# Designing a minibinder for a Cannabis RNase H domain

The target is an RNase H type-1 domain-containing protein from Cannabis sativa, possibly just one domain of it.

Target sequence: MIVFKLNVDAVLDSSRSKIGIGVIVRNSAGQVIAALSTPAIGNFKPQEIEAKAMSVGLSWAQKYQLPIDFVETDCLILVNALNGCISQHSGFYDLVFDVKFHLSNFSNACVSHIRRDANQAAHSLARHALQLDNECIWLEDIPSTIFSVVVNDII

Starting binder, 90 residues: HLQKKLDELLEAFLVFMYEAQRGLDYEGTMAELAARIAEVGEDLGDNPEFQVLAQAFADVAANQDDPDFDDYLNELSKAMFRFMEDVENQ

Here is the predicted structure of the unmutated complex.
């Protein structure tokens, strides 16, 4: 059975109202299937950016018909909010709702928390995205900016 | 009045968690979270889910140097969302 895992992270540049979003998809052998580095413009609070990044990453994965089985983030509050049933009007919960919507497009996708040192490839892609005006996509290729961290990430 | 305190509590919690998870200096946001917990405690101190939340925060504050600090943060996060769910269902 082919199992795809999506890792996601974001970095904030509040001075430009910009976040960098990093997404990487690997198979069970740890091989990179696809990667995304993309900016997003907006006045996001720091606590909101990982939720935004996960929503973008899942939407992107659906667009390219990547069958995601596992979603990993280093953001504890996002994972715990996704496991809850809270309806509240806030910027954070609006983004959690968007993530839930996109998750529903993937049969039985599981979201889990991982350590920051196990998410370095996604983080490097997110930092790279701050330098971009438009998205960059890699298919079955390792972005040069993350080569050393891909070898070290846990699968 | 209470809803405003709950909104401020949730915001303080989210900012604290962001900083603590990223290894940033969270001294100020931890103090703000403590103050928001105390304010809600004036109204809901007898609520069992609030008591779990307050204890989870105390455990975070007491174990900042523990190698398993992230486990304390996770317990605080679970307690916060359970408390907010409990209050919403009333």
């Amino acid at each position: 059975m082919i199992v795809f895992k999506l890792n996601v992270d974001a970095v904030l540049d509040s001075s430009r109202s910009k976040i960098g979003i990093g997404v990487i998809v690997r198979n069970s052998a740890g091989q990179v299937i696809a990667a995304l580095s993309t900016p997003a413009i907006g006045n996001f609070k720091p606590q909101e950016i990982e939720a935004k990044a996960m929503s973008v990453g899942l939407s992107w994965a659906q667009k390219y018909q990547l069958p995601i089985d596992f979603v990993e983030t280093d953001c504890l509050i996002l994972v715990n909010a996704l496991n809850g049933c809270i309806s509240q009007h806030s910027g954070f919960y609006d983004l959690v709702f968007d993530v839930k919507f996109h998750l529903s497009n993937f049969s039985n996708a599981c979201v889990s928390h991982i350590r920051r040192d196990a998410n370095q490839a996604a983080h490097s892609l997110a930092r790279h995205a701050l330098q971009l005006d438009n998205e960059c996509i890699w298919l079955e290729d390792i972005p040069s900016t993350i080569f050393s961290v891909v070898v070290n990430d846990i699968i | 009045h209470l809803q405003k305190k709950l909104d401020e509590l949730l915001e303080a919690f989210l900012v604290f968690m962001y900083e603590a998870q990223r290894g940033l200096d969270y001294e100020g946001t931890m103090a703000e979270l403590a103050a928001r917990i105390a304010e809600v405690g004036e109204d809901l101190g007898d609520n069992p889910e609030f008591q779990v939340l307050a204890q989870a925060f105390a455990d975070v504050a007491a174990n900042q140097d523990d190698p398993d600090f992230d486990d304390y943060l996770n317990e605080l996060s679970k307690a916060m969302f359970r408390f907010m769910e409990d209050v919403e269902n009333q």

The site includes helical target residues P46, Q47, L76, I77, N80, A81, F92, Y93 and R116, strand residue H113, and loop residues such as K45, D74, C85, S87 and Q88. The binder faces it with helices 1 and 4. All structures and outcomes here are computed, and none has been tested experimentally.

Each variant is made from, and compared with, the best design so far. Mutations are always in the binder.

## Y18T

Binder Y18, in helix 1, rests against target P46 and Q47. What happens when it shrinks to threonine?

Result: Computed binding goes up, and Y18T is kept. T18 touches the same residues, while binder R22 gains a hydrogen bond to the target's P46 backbone and binder E88 gains hydrogen bonds to target S87. A smaller side chain may let the binder settle more closely.

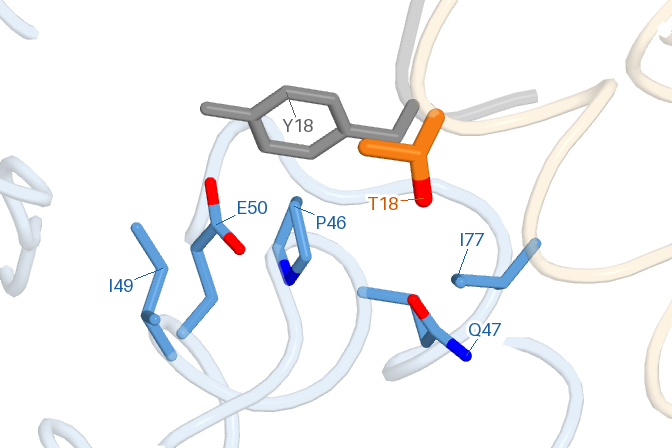
Y18T near target P46 and Q47, with the old side chain gray, the new one orange and target residues blue. Only one of the repeated predictions is pictured each time, with dashes for its possible hydrogen bonds; the text goes by what most predictions agree on, which may be fewer bonds.

## R22D and E88A

Binder R22, in helix 1, forms a salt bridge with target E50 and a hydrogen bond to the P46 backbone. Binder E88, in helix 4, hydrogen-bonds to target S87. How does reversing one charge and removing the other play out?

Result: Predicted affinity is higher, so both mutations carry forward. D22 forms a salt bridge with target R116, A88 still touches S87, and binder F81 loses a contact with target I86. An acid plausibly suits the positive R116, but neither mutation can be credited alone.

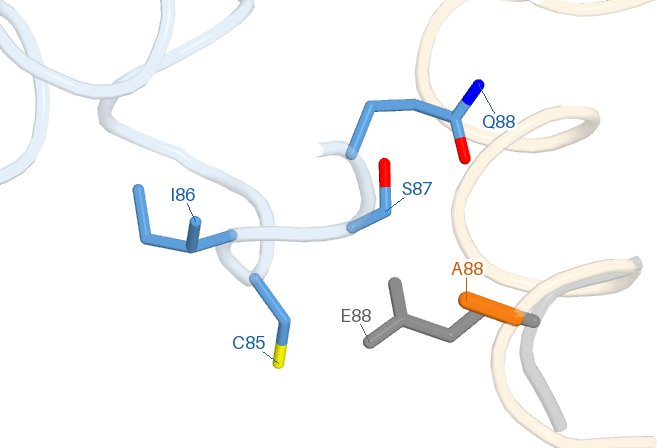
E88A beside target C85, I86, S87 and Q88.

## M84T

Binder M84, in helix 4, lies against target Q88. What does a short, polar threonine do here?

Result: Computed binding goes down, and M84 stays. T84 hydrogen-bonds to target S87 but no longer reaches Q88. The new bond may not make up for methionine's packing, and threonine is also less suited to a helix.

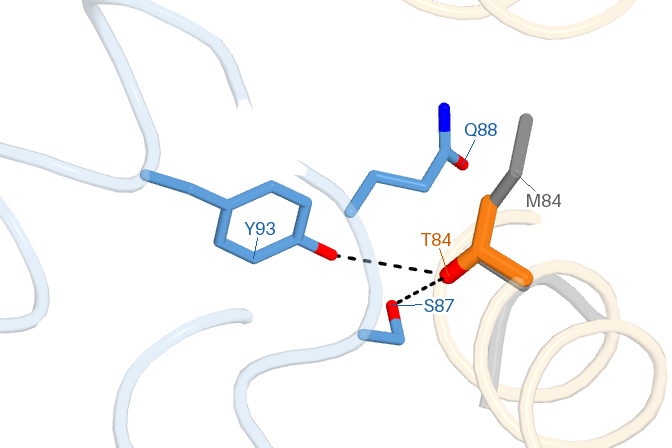
M84T near target S87, Q88 and Y93.

## E85Y

Binder E85, in helix 4, touches target C85. How does an aromatic ring compare with the acid?

Result: Predicted affinity is much lower, and the variant is dropped. Y85 also touches C85, so the contacts do not explain the loss.

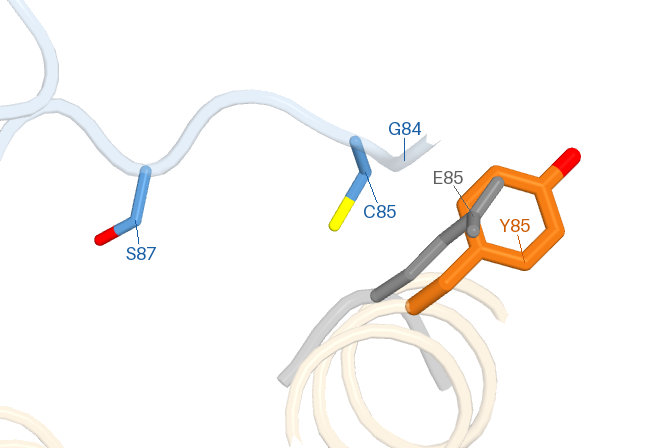
E85Y beside target G84, C85 and S87.

## M17L

Binder M17, in helix 1, sits against target I77. What follows from swapping it for leucine, another nonpolar residue?

Result: Computed binding falls sharply, and M17 is retained. The variant cannot be placed reliably on the target. Leucine's branched side chain may fit less readily than methionine's flexible one.

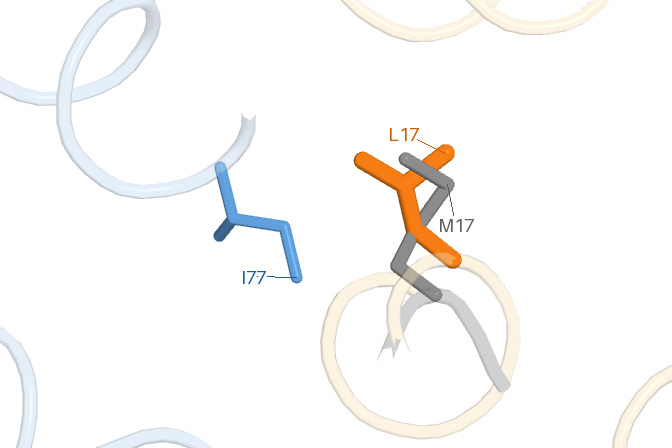
M17L next to target I77.

## T18Y

Binder T18 contacts target P46 and Q47. What does restoring tyrosine do, now that D22 and A88 are present?

Result: The reversal brings a large drop in predicted affinity, so T18 stays. Y18 touches P46 but not Q47. Both comparisons at this position favor threonine, suggesting limited room for a ring.

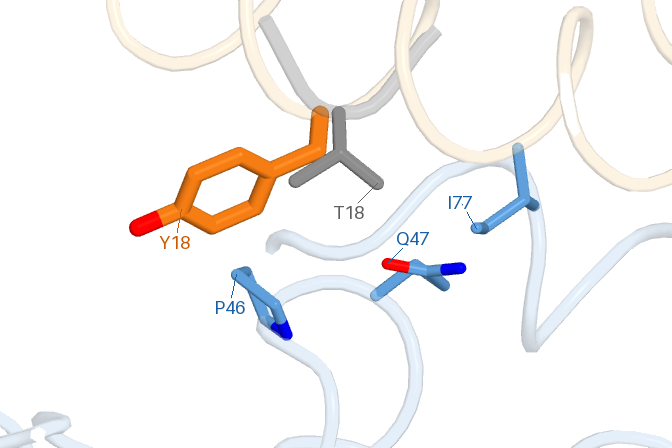
T18Y near target P46, Q47 and I77.

## F81Y and E85I

Binder F81, in helix 4, nestles among target I77, N80, A81, F92 and Y93, while binder E85 touches target C85. What comes of adding a hydroxyl to the ring and making the acid nonpolar?

Result: Computed binding goes down steeply, and neither mutation is kept. No dependable binding arrangement emerges. The hydroxyl may be unwelcome in a largely nonpolar pocket, but E85I could equally be responsible.

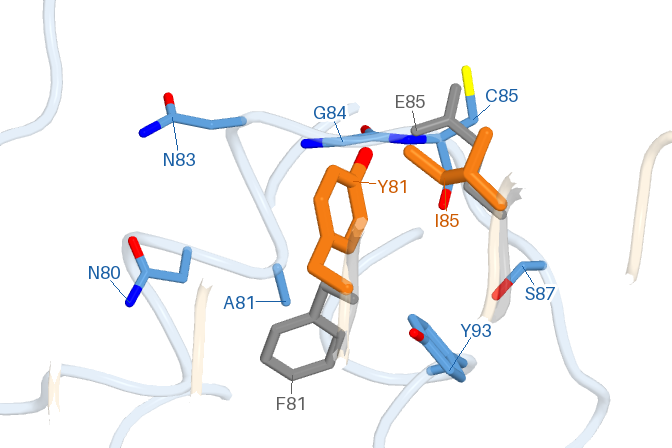
F81Y and E85I, laid onto the earlier design's pose, near target N80, A81, C85 and Y93.

## Q21K

Binder Q21, in helix 1, hydrogen-bonds to the backbone of target D74 and L76 and leans on L76. Its own backbone bonds to target R116. How does lysine fare?

Result: Predicted affinity is far lower, and Q21 remains. The variant's position on the target is uncertain. Glutamine's amide can both donate and accept hydrogen bonds, whereas lysine's amine only donates, which probably disrupts the backbone pairing.

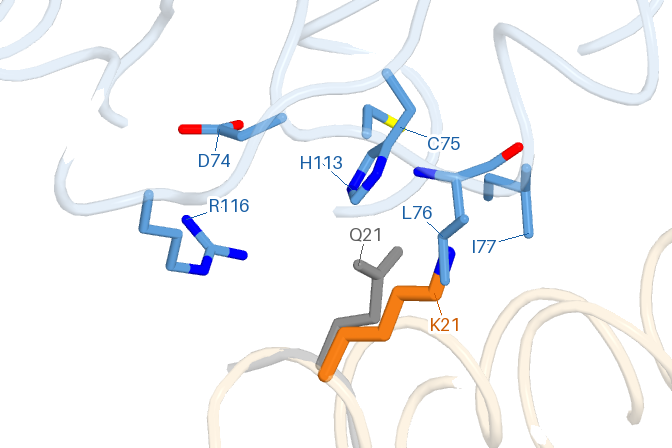
Q21K, laid onto the earlier design's pose, near target D74, L76 and R116.

## Q21Y

Tyrosine offers a ring and a hydroxyl in place of the same glutamine, which grips the target's D74 and L76 backbone. What is the effect?

Result: This variant is also discarded, with computed binding far down. Y21 hydrogen-bonds to target H113, rests on R116 and keeps the backbone bond to it, but the D74 and L76 bonds are gone. Both replacements suggest that those bonds are hard to substitute.

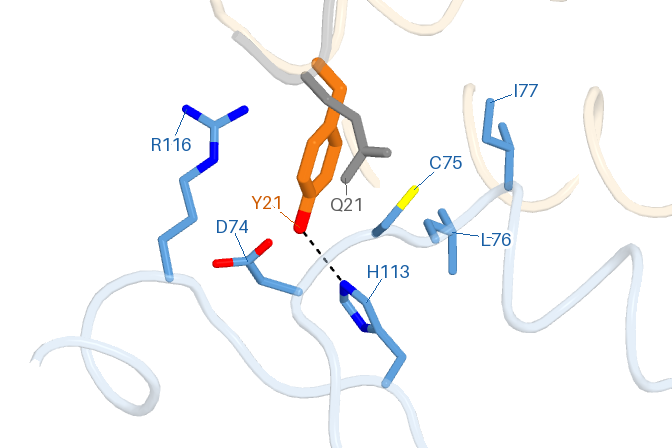
Q21Y among target D74, L76, H113 and R116.

## M17F

Binder M17 meets the nonpolar side chain of target I77. What happens with the broader surface of phenylalanine?

Result: Computed binding drops heavily, so M17 stays. The prediction settles on no trustworthy complex. With leucine also disfavored, this spot seems to need a slim, flexible chain as well as nonpolar character.

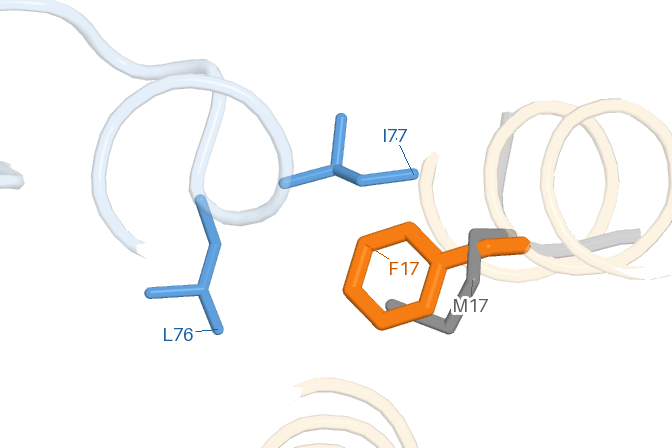
M17F beside target L76 and I77.

## L14F

Binder L14, in helix 1, lies among target Q47, I77 and F92. How does a larger aromatic residue compare?

Result: Predicted affinity is much lower, and L14 is retained. The variant has no reliable placement, perhaps because the ring crowds a space that leucine already fills.

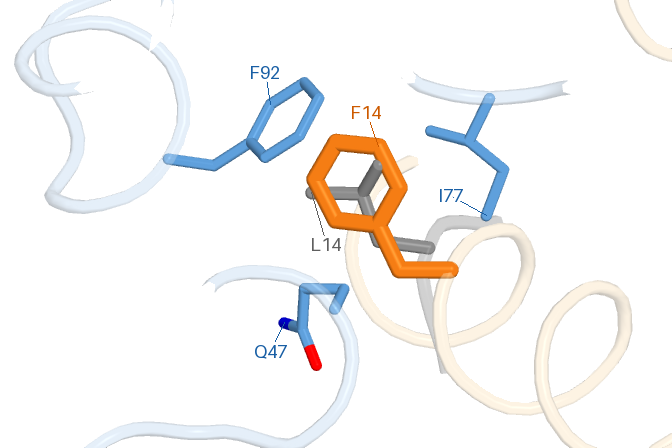
L14F among target Q47, I77 and F92.

## L10I

Binder L10, in helix 1, touches target Q88 and Y93. What changes with its isomer, isoleucine?

Result: A large fall in computed binding leaves L10 in place. I10 keeps Y93 but loses Q88. Elsewhere, binder M17 gains contact with target L76, and binder A88 parts from target S87. Branching nearer the backbone may shorten the side chain's reach and shift the fit.

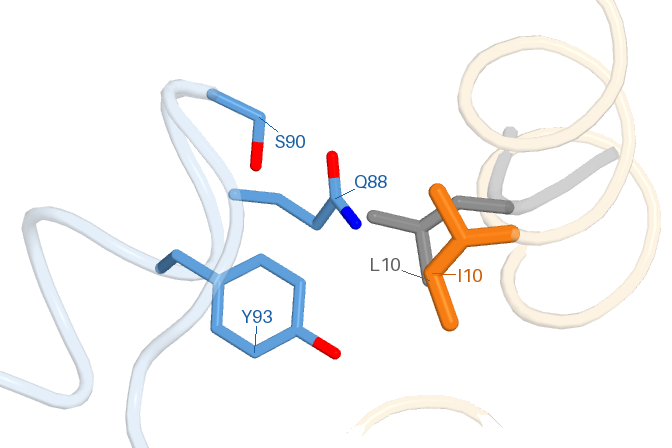
L10I near target Q88, S90 and Y93.

## D7T and F13Y

In helix 1, binder D7 hydrogen-bonds to target Q88, and binder F13 rests against target I77. What do threonine and tyrosine do together?

Result: Predicted affinity is far lower, and both mutations are dropped. The binder's placement becomes uncertain. A lost bond to Q88 or a hydroxyl near nonpolar I77 could each be costly, but this variant cannot separate them.

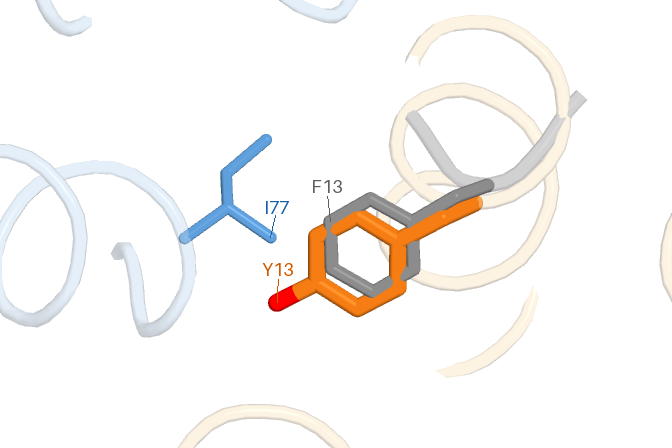
F13Y next to target I77.

## F81L

The ring of binder F81 contacts target I77, N80, A81, F92 and Y93. How does the smaller, still nonpolar leucine perform?

Result: Computed binding goes down sharply, and F81 stays. No convincing complex is predicted. This single mutation suggests that the pocket needs the ring's size and flat shape, and that nonpolar character alone is insufficient.

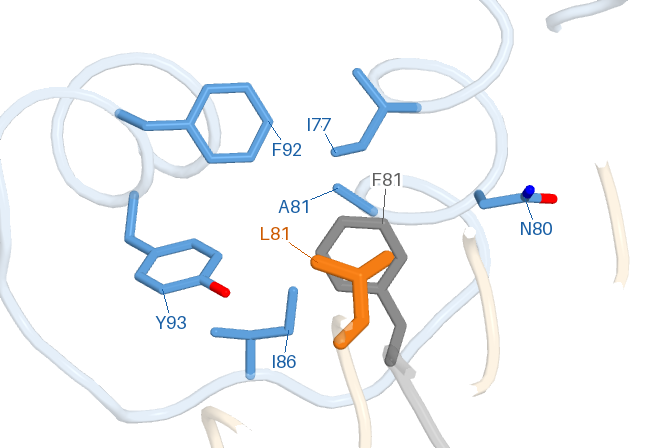
F81L among target I77, N80, A81, F92 and Y93.

## D70E

Binder D70, in helix 4, only grazes target L76. What does lengthening it by one carbon, with the same charge, do?

Result: Predicted affinity is much higher, and D70E joins the best design so far. E70 reaches target H113, and binder M17 gains contact with target L76, although binder M84 loses target Q88. The longer chain probably extends the interface to the strand, and glutamate also suits a helix better than aspartate.

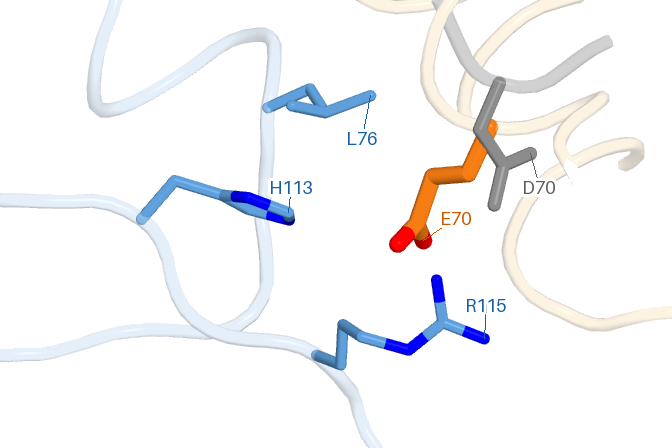
D70E near target L76, H113 and R115.

## L73I and F81E

In helix 4, binder L73 just brushes target L76, while binder F81 fills the pocket lined by target I77, N80, A81, F92 and Y93. What follows from an isomer at one position and an acid at the other?

Result: Computed binding is far down, and neither mutation carries forward. I73 still only brushes L76. E81 touches N80 and hydrogen-bonds to Y93, but leaves I77, A81 and F92.

Elsewhere, binder Q21 gains contact with target C75, and binder E70 bonds to H113. Binder Q3, L14 and M17 lose their links to target Q88, I77 and L76, respectively. Replacing the ring with a charge is the likely cause, consistent with F81L, though L73I may contribute.

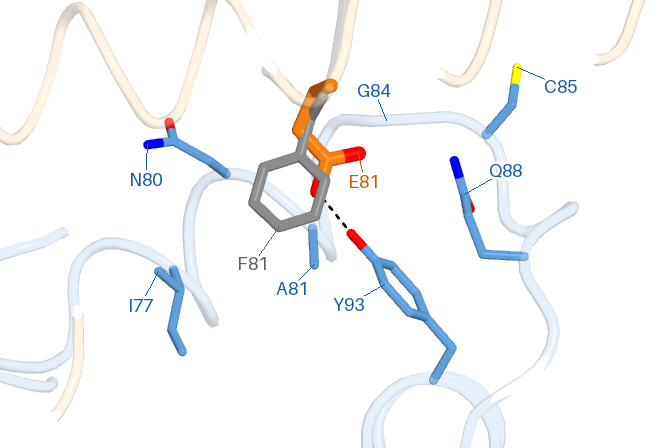
F81E near target I77, N80, A81 and Y93.

## The final design

The best design overall carries Y18T, R22D, E88A and D70E. Its predicted affinity is much higher than the starting binder's, and its interface is modelled with confidence.

Final sequence: HLQKKLDELLEAFLVFMTEAQDGLDYEGTMAELAARIAEVGEDLGDNPEFQVLAQAFADVAANQDDPDFEDYLNELSKAMFRFMEDVANQ

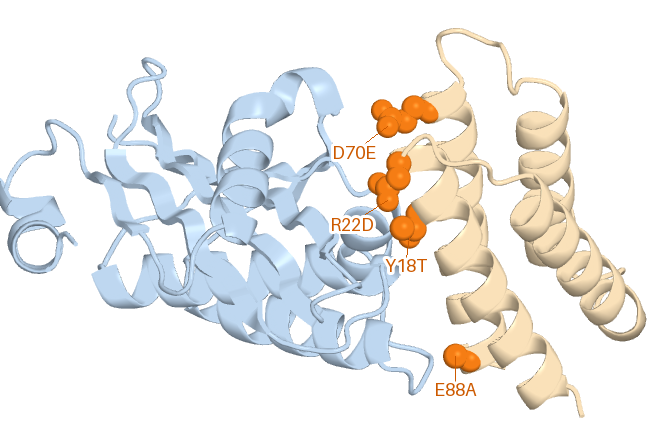
The final complex, with the target pale blue, the binder pale orange and side chains that differ from the start as orange spheres.

## What this target wants from a binder

The predictions favor a closely fitted nonpolar core over target L76, I77, F92 and Y93. On the binder, that means phenylalanine at 81, leucines at 10 and 14, and flexible methionine at 17. F13 also contacts this patch, though it is never mutated alone.

Around the core, they favor binder Q21 for bonding to the target backbone, a small threonine at 18, and glutamate at 70 to reach target H113. D22, which pairs with target R116, is favored together with A88. Binder E11 meets target K45 and Q47, and binder N74 and S77 bond to target N80, but these positions are untested.

The predictions argue against aromatic rings at binder positions 14, 17, 18, 21 and 85, threonine at 84, and giving up phenylalanine at 81. Even mild swaps in the core, such as L10I and M17L, carry a large predicted cost, and a new hydrogen bond is no guarantee of better computed binding when existing contacts are lost.